# A nanobody on the helices of a plasmid stabilization protein

The starting design was a nanobody set against a helical face of its target, a bacterial plasmid stabilization system protein. The structures and binding outcomes reported here came from computational prediction, not from measurement.

Target sequence: MGERRVRWTETARRDLDAIVNSIAEDSVENALAVLERLRERAESLQVAAGRGRVVPELRGLDVLQYREVIEQPWRIVYRIEADHVLVMAVRDGRRELRSLLLERLVRS

Starting nanobody: QVQLQESGGGLVQAGGSLRLSCAVSGINFSDAFFYWYRQAPGKQRELVAIIFIGGDTHYADSAKGRFTISRDNTKNTVYLQMDNLKPEDTAVYYCNAINLVGKYWGQGTQVTVSS

Backbone model:
Amino acid sequence: MGERRVRWTETARRDLDAIVNSIAEDSVENALAVLERLRERAESLQVAAGRGRVVPELRGLDVLQYREVIEQPWRIVYRIEADHVLVMAVRDGRRELRSLLLERLVRS
Amino acid sequence: QVQLQESGGGLVQAGGSLRLSCAVSGINFSDAFFYWYRQAPGKQRELVAIIFIGGDTHYADSAKGRFTISRDNTKNTVYLQMDNLKPEDTAVYYCNAINLVGKYWGQGTQVTVSS
Repeated sequence: MGERRVRWTETARRDLDAIVNSIAEDSVENALAVLERLRERAESLQVAAGRGRVVPELRGLDVLQYREVIEQPWRIVYRIEADHVLVMAVRDGRRELRSLLLERLVRS
Repeated sequence: QVQLQESGGGLVQAGGSLRLSCAVSGINFSDAFFYWYRQAPGKQRELVAIIFIGGDTHYADSAKGRFTISRDNTKNTVYLQMDNLKPEDTAVYYCNAINLVGKYWGQGTQVTVSS
């Protein structure tokens, strides 16, 4: 019944910064709105974090600890820990994710 | 306790300059995005400038070329340098922060630009 705090890895923070910065080149107001949407979607993982599907690209490799929720077009990739949820990556859902996640999550 | 304390507002003649400061405590300063809104009487809040974690800055069209946002991570302070001020810049200016935990804002500082 408990809530878990949501934490972010440094690389996930940089993902968010890069996404929002790119949007700000066209519209600062839209960039701020997207920042708030992504943060709120991730924060929603405080409860019912099991609702996200296992990342399909990793499921095929029998790597089952990473899940995702979607804030179109971005995928928020996370892992459920005993007392918190750890956001590992935020990526454009139209981009290939398997190689990035292997590099960040398996080999690190 | 999170605090964002604005200072530096006041009355200035058109064409003049002001530097607003925002002293920040109670959050990890280096992990936050900072931005300034302003609100004139009877109008909606208008985003003025934002500074990203990595130091990149972006400005609303109304502020470009005249205003500069900056941050000093050693003093936990955000600045808004406002040059060539116009009566249309008259508003209450609010320092704001957003990080991965929450959103925070100050109480505002009045800027009044006389003709």

Residues are numbered sequentially along each chain, not by an antibody scheme. In CDR1, Asp31 formed a salt bridge with the target's Arg13, Phe33 lay against its Asp17 and Leu35, and Tyr35 against its Leu32. CDR2 covered the target from Asp17 to Val28, while framework Leu47 rested on the target's Val28, Glu29 and Leu32. In CDR3, Ile98 met the target's Leu35 and Glu36, and Leu100 met its Trp8 and Arg13.

Each variant carried one substitution and was compared with the parent sequence, meaning the best design up to that point.

## CDR2 and the target surface around Asn21

The variant with methionine in place of Tyr59 was predicted to bind about as well as the parent sequence, which was retained. The tyrosine had only grazed the target's Val28, and methionine found no lasting contact, so this position seemed to contribute little.

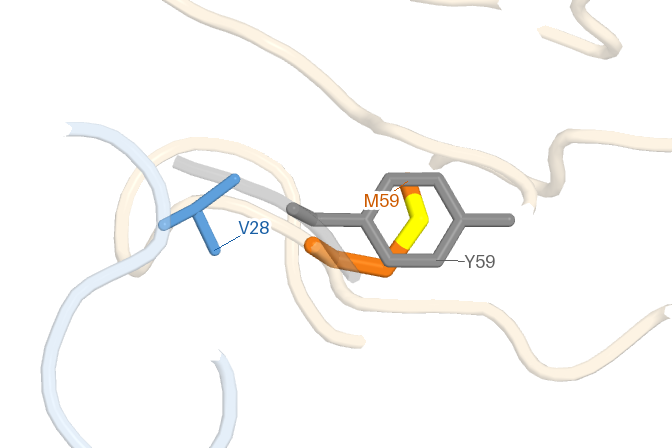
Methionine in place of Tyr59 near the target's Val28, with the old side chain gray, the new one orange and target residues blue. Here and below, any dashes link polar atoms that lie close in one sampled model; the text counts only contacts that most of the models share.

With tyrosine in place of His58, the predicted strength of binding fell, and the substitution was dropped. Histidine had hydrogen-bonded to the target's Asn21 and to the backbone of Ala24, while lying against Ala24, Glu25 and Val28. Tyrosine kept the packing and the Asn21 bond but lost the backbone bond. The smaller imidazole may have placed its polar atoms better, an advantage that small contact gains elsewhere did not offset.

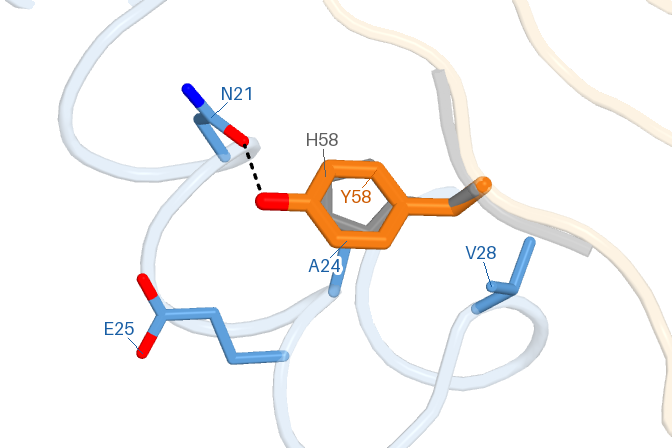
Tyrosine in place of His58, with the target's Asn21, Ala24, Glu25 and Val28.

Computed for tyrosine in place of Phe52 was much weaker binding, and phenylalanine stayed. Its ring had rested on the target's Asp17, Val20, Asn21 and Ala24, whereas the variant could not be placed reliably on the target. Since tyrosine adds only a hydroxyl, the site may have lacked room beyond the tip of the ring.

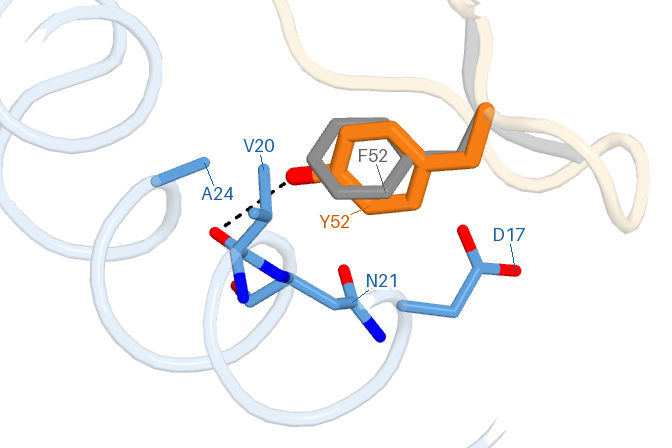
Tyrosine in place of Phe52, with the target's Asp17, Val20, Asn21 and Ala24.

## Across the three loops

The variant with aspartate in place of Gly102, in CDR3, was expected to bind about equally and was not kept. Like glycine, aspartate merely brushed the target's Arg39, forming no salt bridge despite the opposite charge. The binder's Lys103 did pair with the target's Glu36, to no evident benefit.

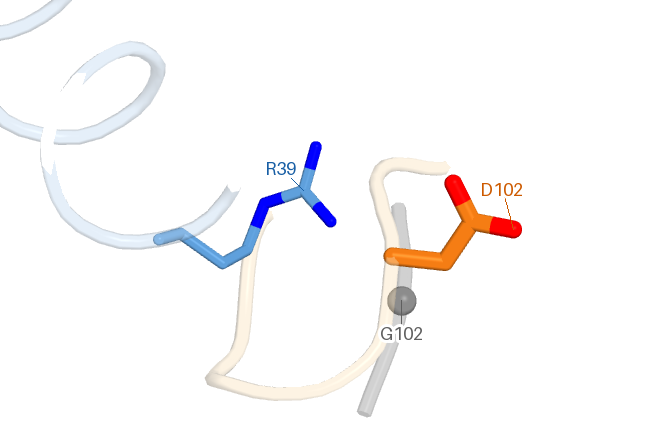
Aspartate in place of Gly102, beside the target's Arg39.

With serine in place of Asp56, in CDR2, the modelled strength of binding persisted, and the parent sequence stood. Aspartate had packed against the target's Asn21 and hydrogen-bonded to it, while the shorter serine hardly reached it. That bond appeared dispensable, although the bridge from the binder's Lys103 to the target's Glu36 formed again and may have compensated.

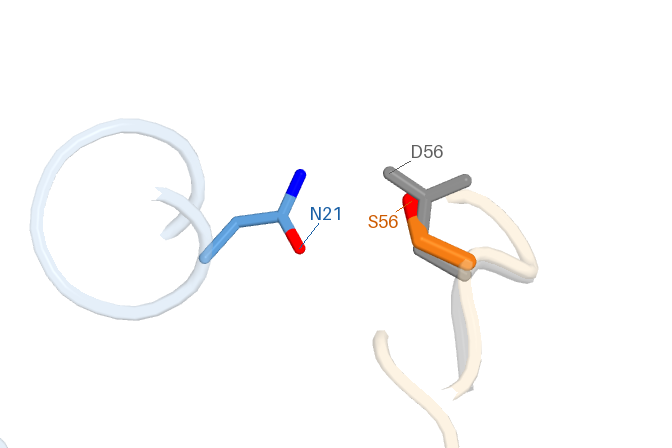
Serine in place of Asp56, beside the target's Asn21.

Glutamate in place of Tyr35, in CDR1, gave far weaker computed binding and was discarded. Tyrosine had covered the target's Leu32, and with glutamate no dependable binding arrangement emerged. A carboxylate is costly to strip of water and a poor partner for leucine, which may explain the loss. The target's nearby Glu36 could have added repulsion.

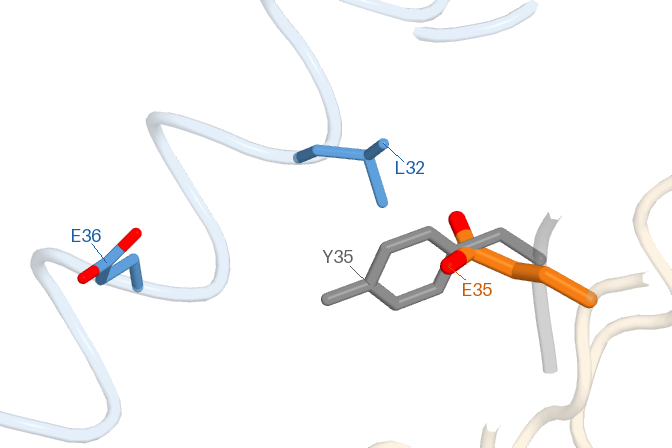
Glutamate in place of Tyr35, with the target's Leu32 and Glu36.

The variant with alanine in place of Gly102 was predicted to bind much like the parent sequence and was set aside. Alanine stayed at the fringe of the target's Arg39. Elsewhere, the binder's Lys103 bridged to the target's Glu36, and its Ile53 lost a backbone hydrogen bond to the target's Asp17, with no clear net effect.

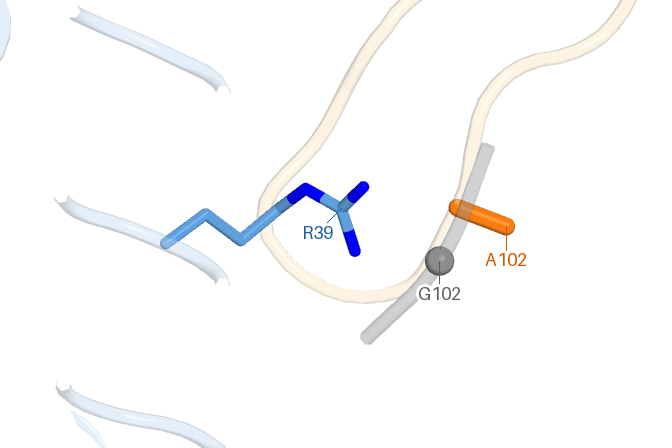
Alanine in place of Gly102, beside the target's Arg39.

With tryptophan in place of Asp31, the expected strength of binding held, and aspartate remained. The salt bridge to the target's Arg13 disappeared, and the indole lay against Arg13 and Glu10 instead. Either the new packing made up for the charge pair, or the pair had been worth little.

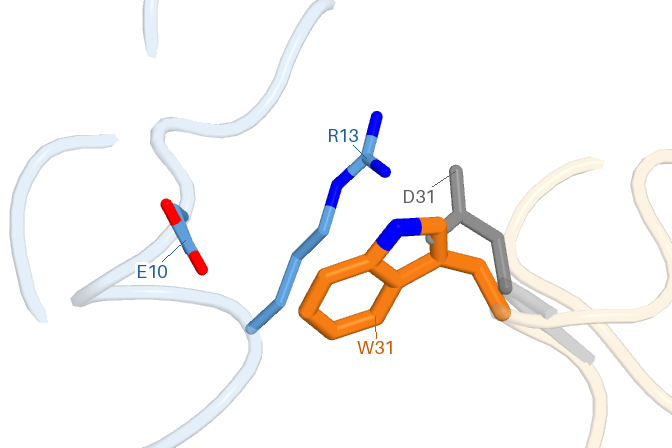
Tryptophan in place of Asp31, with the target's Glu10 and Arg13.

## The patches at the target's Leu35 and Val20

Computed for lysine in place of Ile98 was a steep loss of binding, so isoleucine stayed. It had sat against the target's Leu35 and Glu36, and the lysine variant had no well-defined position on the target. Although Glu36 offered an opposite charge, the site apparently needed a compact nonpolar group against Leu35.

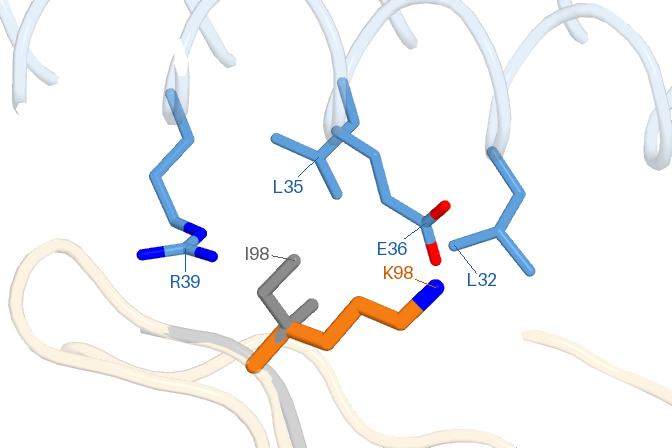
Lysine in place of Ile98, laid onto the parent sequence's pose, with the target's Leu32, Leu35, Glu36 and Arg39.

The variant with glutamine in place of Phe52 was predicted to bind better and became the parent sequence. Glutamine gave up the ring's contact with the target's Ala24 but still packed against Asp17, Val20 and Asn21. It also hydrogen-bonded to Asp17 and to the backbones of Asp17 and Asn21. Nearby, the backbone of the binder's Gly54 bonded to the target's Asp17, and Phe33 reached the target's Leu16. The gain could have come from the new bonds, or from a slimmer side chain letting the loop settle.

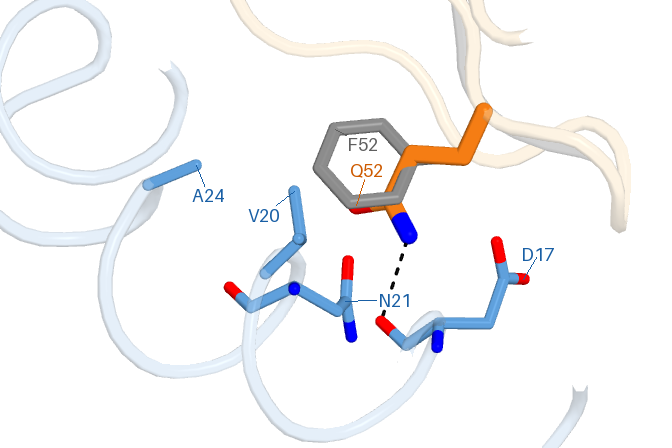
Glutamine in place of Phe52, with the target's Asp17, Val20, Asn21 and Ala24.

## CDR3 from the target's Trp8 to its Arg39

With arginine in place of Val101, the computed strength of binding was about unchanged, and valine was kept. Valine's backbone had hydrogen-bonded to the target's Arg39. Arginine lost that bond and lay against the target's Arg5, bringing like charges together. The contacts did not explain why this cost so little.

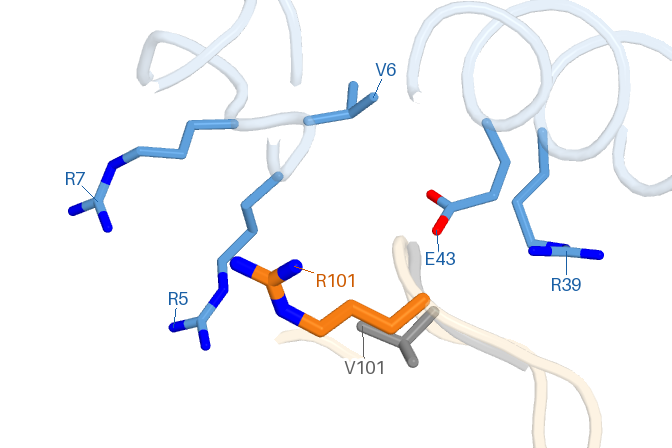
Arginine in place of Val101, with the target's Arg5, Val6, Arg7, Arg39 and Glu43.

Phenylalanine in place of Leu100 gave tighter computed binding and was carried forward alongside Gln52. Leucine had touched the target's Trp8 and Arg13, and phenylalanine kept both while extending to Leu16. The longer side chain probably filled more of a largely nonpolar recess, lined by an indole, a leucine and the hydrocarbon stem of an arginine.

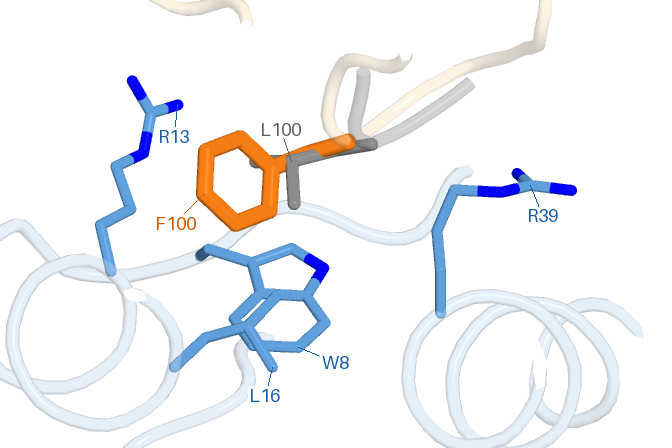
Phenylalanine in place of Leu100, with the target's Trp8, Arg13, Leu16 and Arg39.

The variant with tyrosine in place of Gly102 was expected to bind less well and was not adopted. Despite its size, tyrosine made no more than glancing contact with the target's Arg39. Meanwhile the binder's Gly54 lost its bond to the target's Asp17, and Lys103 left the target's Glu36. Since alanine and aspartate had been tolerated, the bulky ring may have disturbed how the nanobody sat.

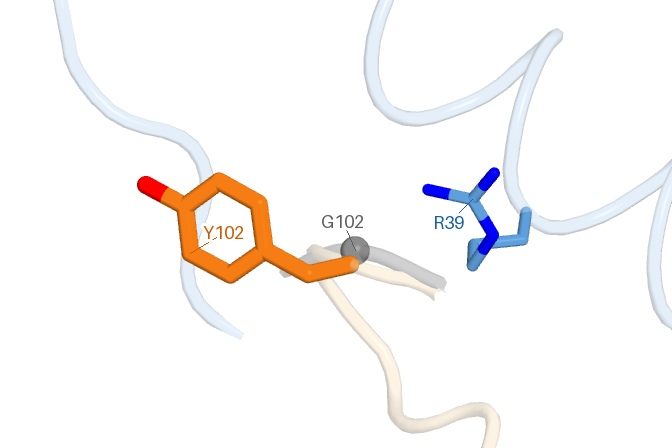
Tyrosine in place of Gly102, beside the target's Arg39.

With leucine in place of Ile98, the predicted strength of binding declined, and isoleucine again stayed. Both isomers packed against the target's Leu35, Glu36 and Arg39. However, the binder's Phe33 lost touch with the target's Asp17 and Val20, and Gln52 lost its bond to the backbone of the target's Asn21. Moving the branch point by one carbon may have shifted the fit of neighboring loops.

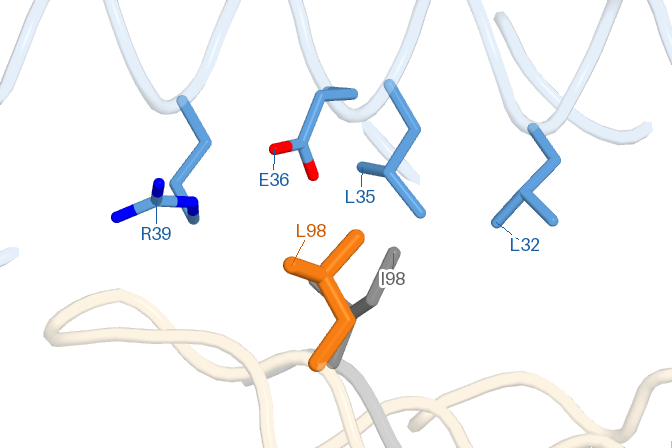
Leucine in place of Ile98, with the target's Leu32, Leu35, Glu36 and Arg39.

## The target's Arg13 to Asn21 helix and the surface beside it

Computed for leucine in place of Gln52 was tighter binding, and this variant became the parent sequence. Leucine kept the packing against the target's Val20 and Asn21 while giving up all of glutamine's hydrogen bonds, so those bonds were evidently not essential. Both residues are smaller than the original phenylalanine, which suggested that size mattered most. Leucine may have added a better nonpolar match to Val20, with no amide to pull out of water.

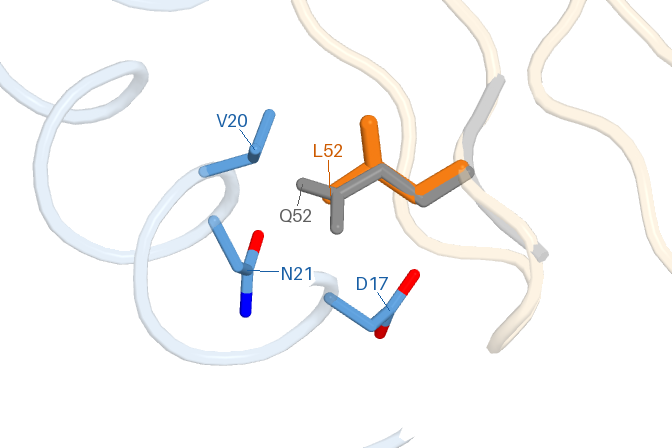
Leucine in place of Gln52, with the target's Asp17, Val20 and Asn21.

The variant with asparagine in place of Asp31 was predicted to bind about equally and was not retained. Asparagine still lay against the target's Arg13 but could not form the salt bridge, and the binder's Ile50 slipped off the target's Val28. Together with the tryptophan variant, this suggested that the charge pair added little, as is common where water competes for both partners.

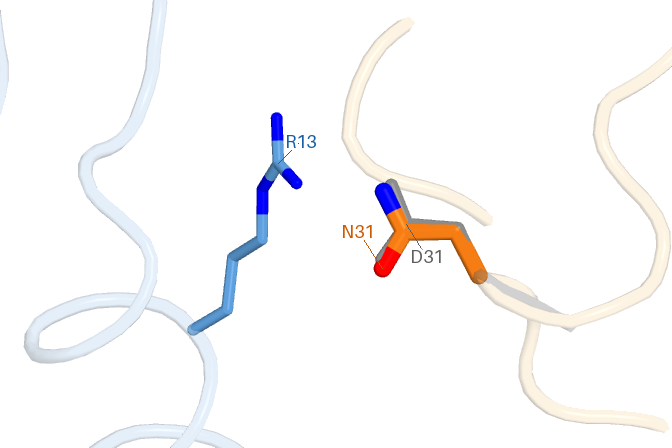
Asparagine in place of Asp31, beside the target's Arg13.

With tyrosine in place of Leu52, the modelled strength of binding dropped sharply, and leucine remained. Leucine had fitted against the target's Val20 and Asn21, whereas tyrosine again left the placement of the nanobody uncertain. The same result in a different parent sequence supported the inference of a site too shallow for a long aromatic side chain.

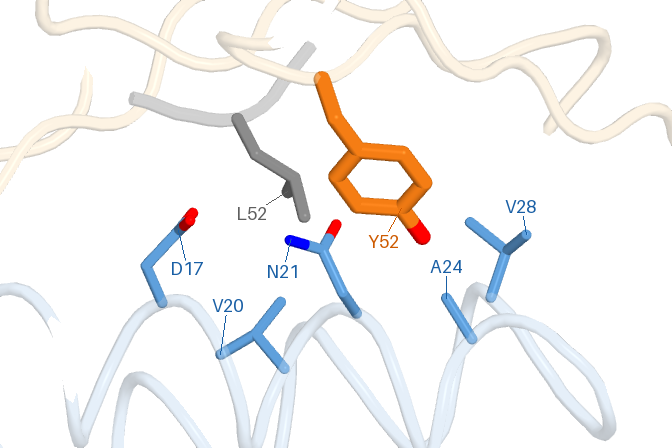
Tyrosine in place of Leu52, with the target's Asp17, Val20, Asn21, Ala24 and Val28.

Phenylalanine in place of Ile98 gave much weaker computed binding and was discarded. The ring kept the contacts with the target's Leu35 and Glu36 and reached Arg39, and the binder's Ile50 gained the target's Leu32. These contacts did not account for the loss. With lysine and leucine also disfavored, the site seemed to select for the shape of isoleucine, beyond hydrophobicity alone.

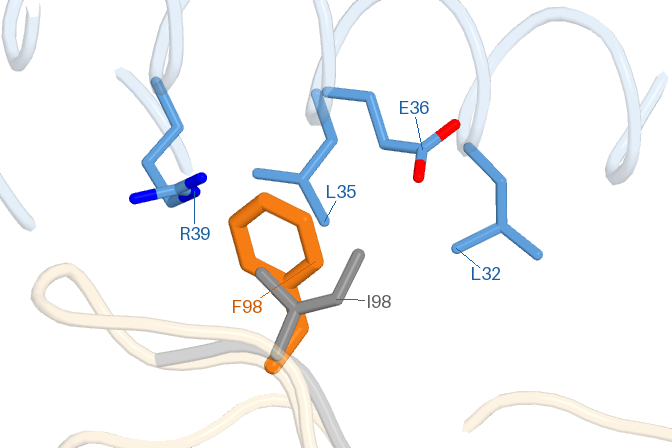
Phenylalanine in place of Ile98, with the target's Leu32, Leu35, Glu36 and Arg39.

The variant with methionine in place of Phe100 was expected to bind about as well, and phenylalanine was kept. Methionine touched the same target residues, Trp8, Arg13 and Leu16. Nonpolar reach as far as Leu16, which the original leucine had lacked, therefore seemed to matter more than aromaticity.

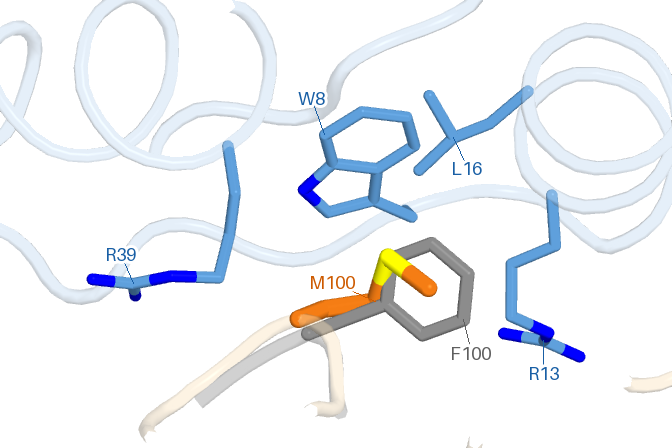
Methionine in place of Phe100, with the target's Trp8, Arg13, Leu16 and Arg39.

## The interface as a whole

The best design carried leucine in place of Phe52 and phenylalanine in place of Leu100. It was predicted to bind far better than the starting design, and its interface was modelled with confidence.

Final nanobody: QVQLQESGGGLVQAGGSLRLSCAVSGINFSDAFFYWYRQAPGKQRELVAIILIGGDTHYADSAKGRFTISRDNTKNTVYLQMDNLKPEDTAVYYCNAINFVGKYWGQGTQVTVSS

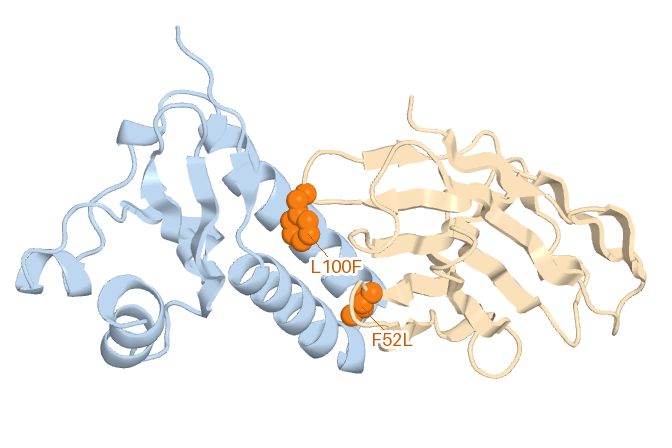
The final complex, with the target pale blue, the binder pale orange and the side chains that differ from the start as orange spheres.

The predictions favored a binder that covered the nonpolar patches of these helices with side chains of the right size. Position 52 did best with a medium aliphatic residue against the target's Val20 and Asn21, and position 100 with phenylalanine or methionine reaching its Trp8, Arg13 and Leu16. Position 98 preferred isoleucine against the target's Leu35, position 35 tyrosine over its Leu32, and position 58 histidine beside its Asn21 and Ala24. The binder's Phe33 and Leu47 completed this cover but were never varied.

Positions 31, 56, 59 and 101 tolerated the substitutions tried, as did 102 with smaller residues, and neither removing the salt bridge at 31 nor offering a charge at 102 changed predicted binding appreciably. The predictions argued most strongly against tyrosine at 52, glutamate at 35, and lysine or phenylalanine at 98. They also disfavored leucine at 98 and tyrosine at 58 or 102.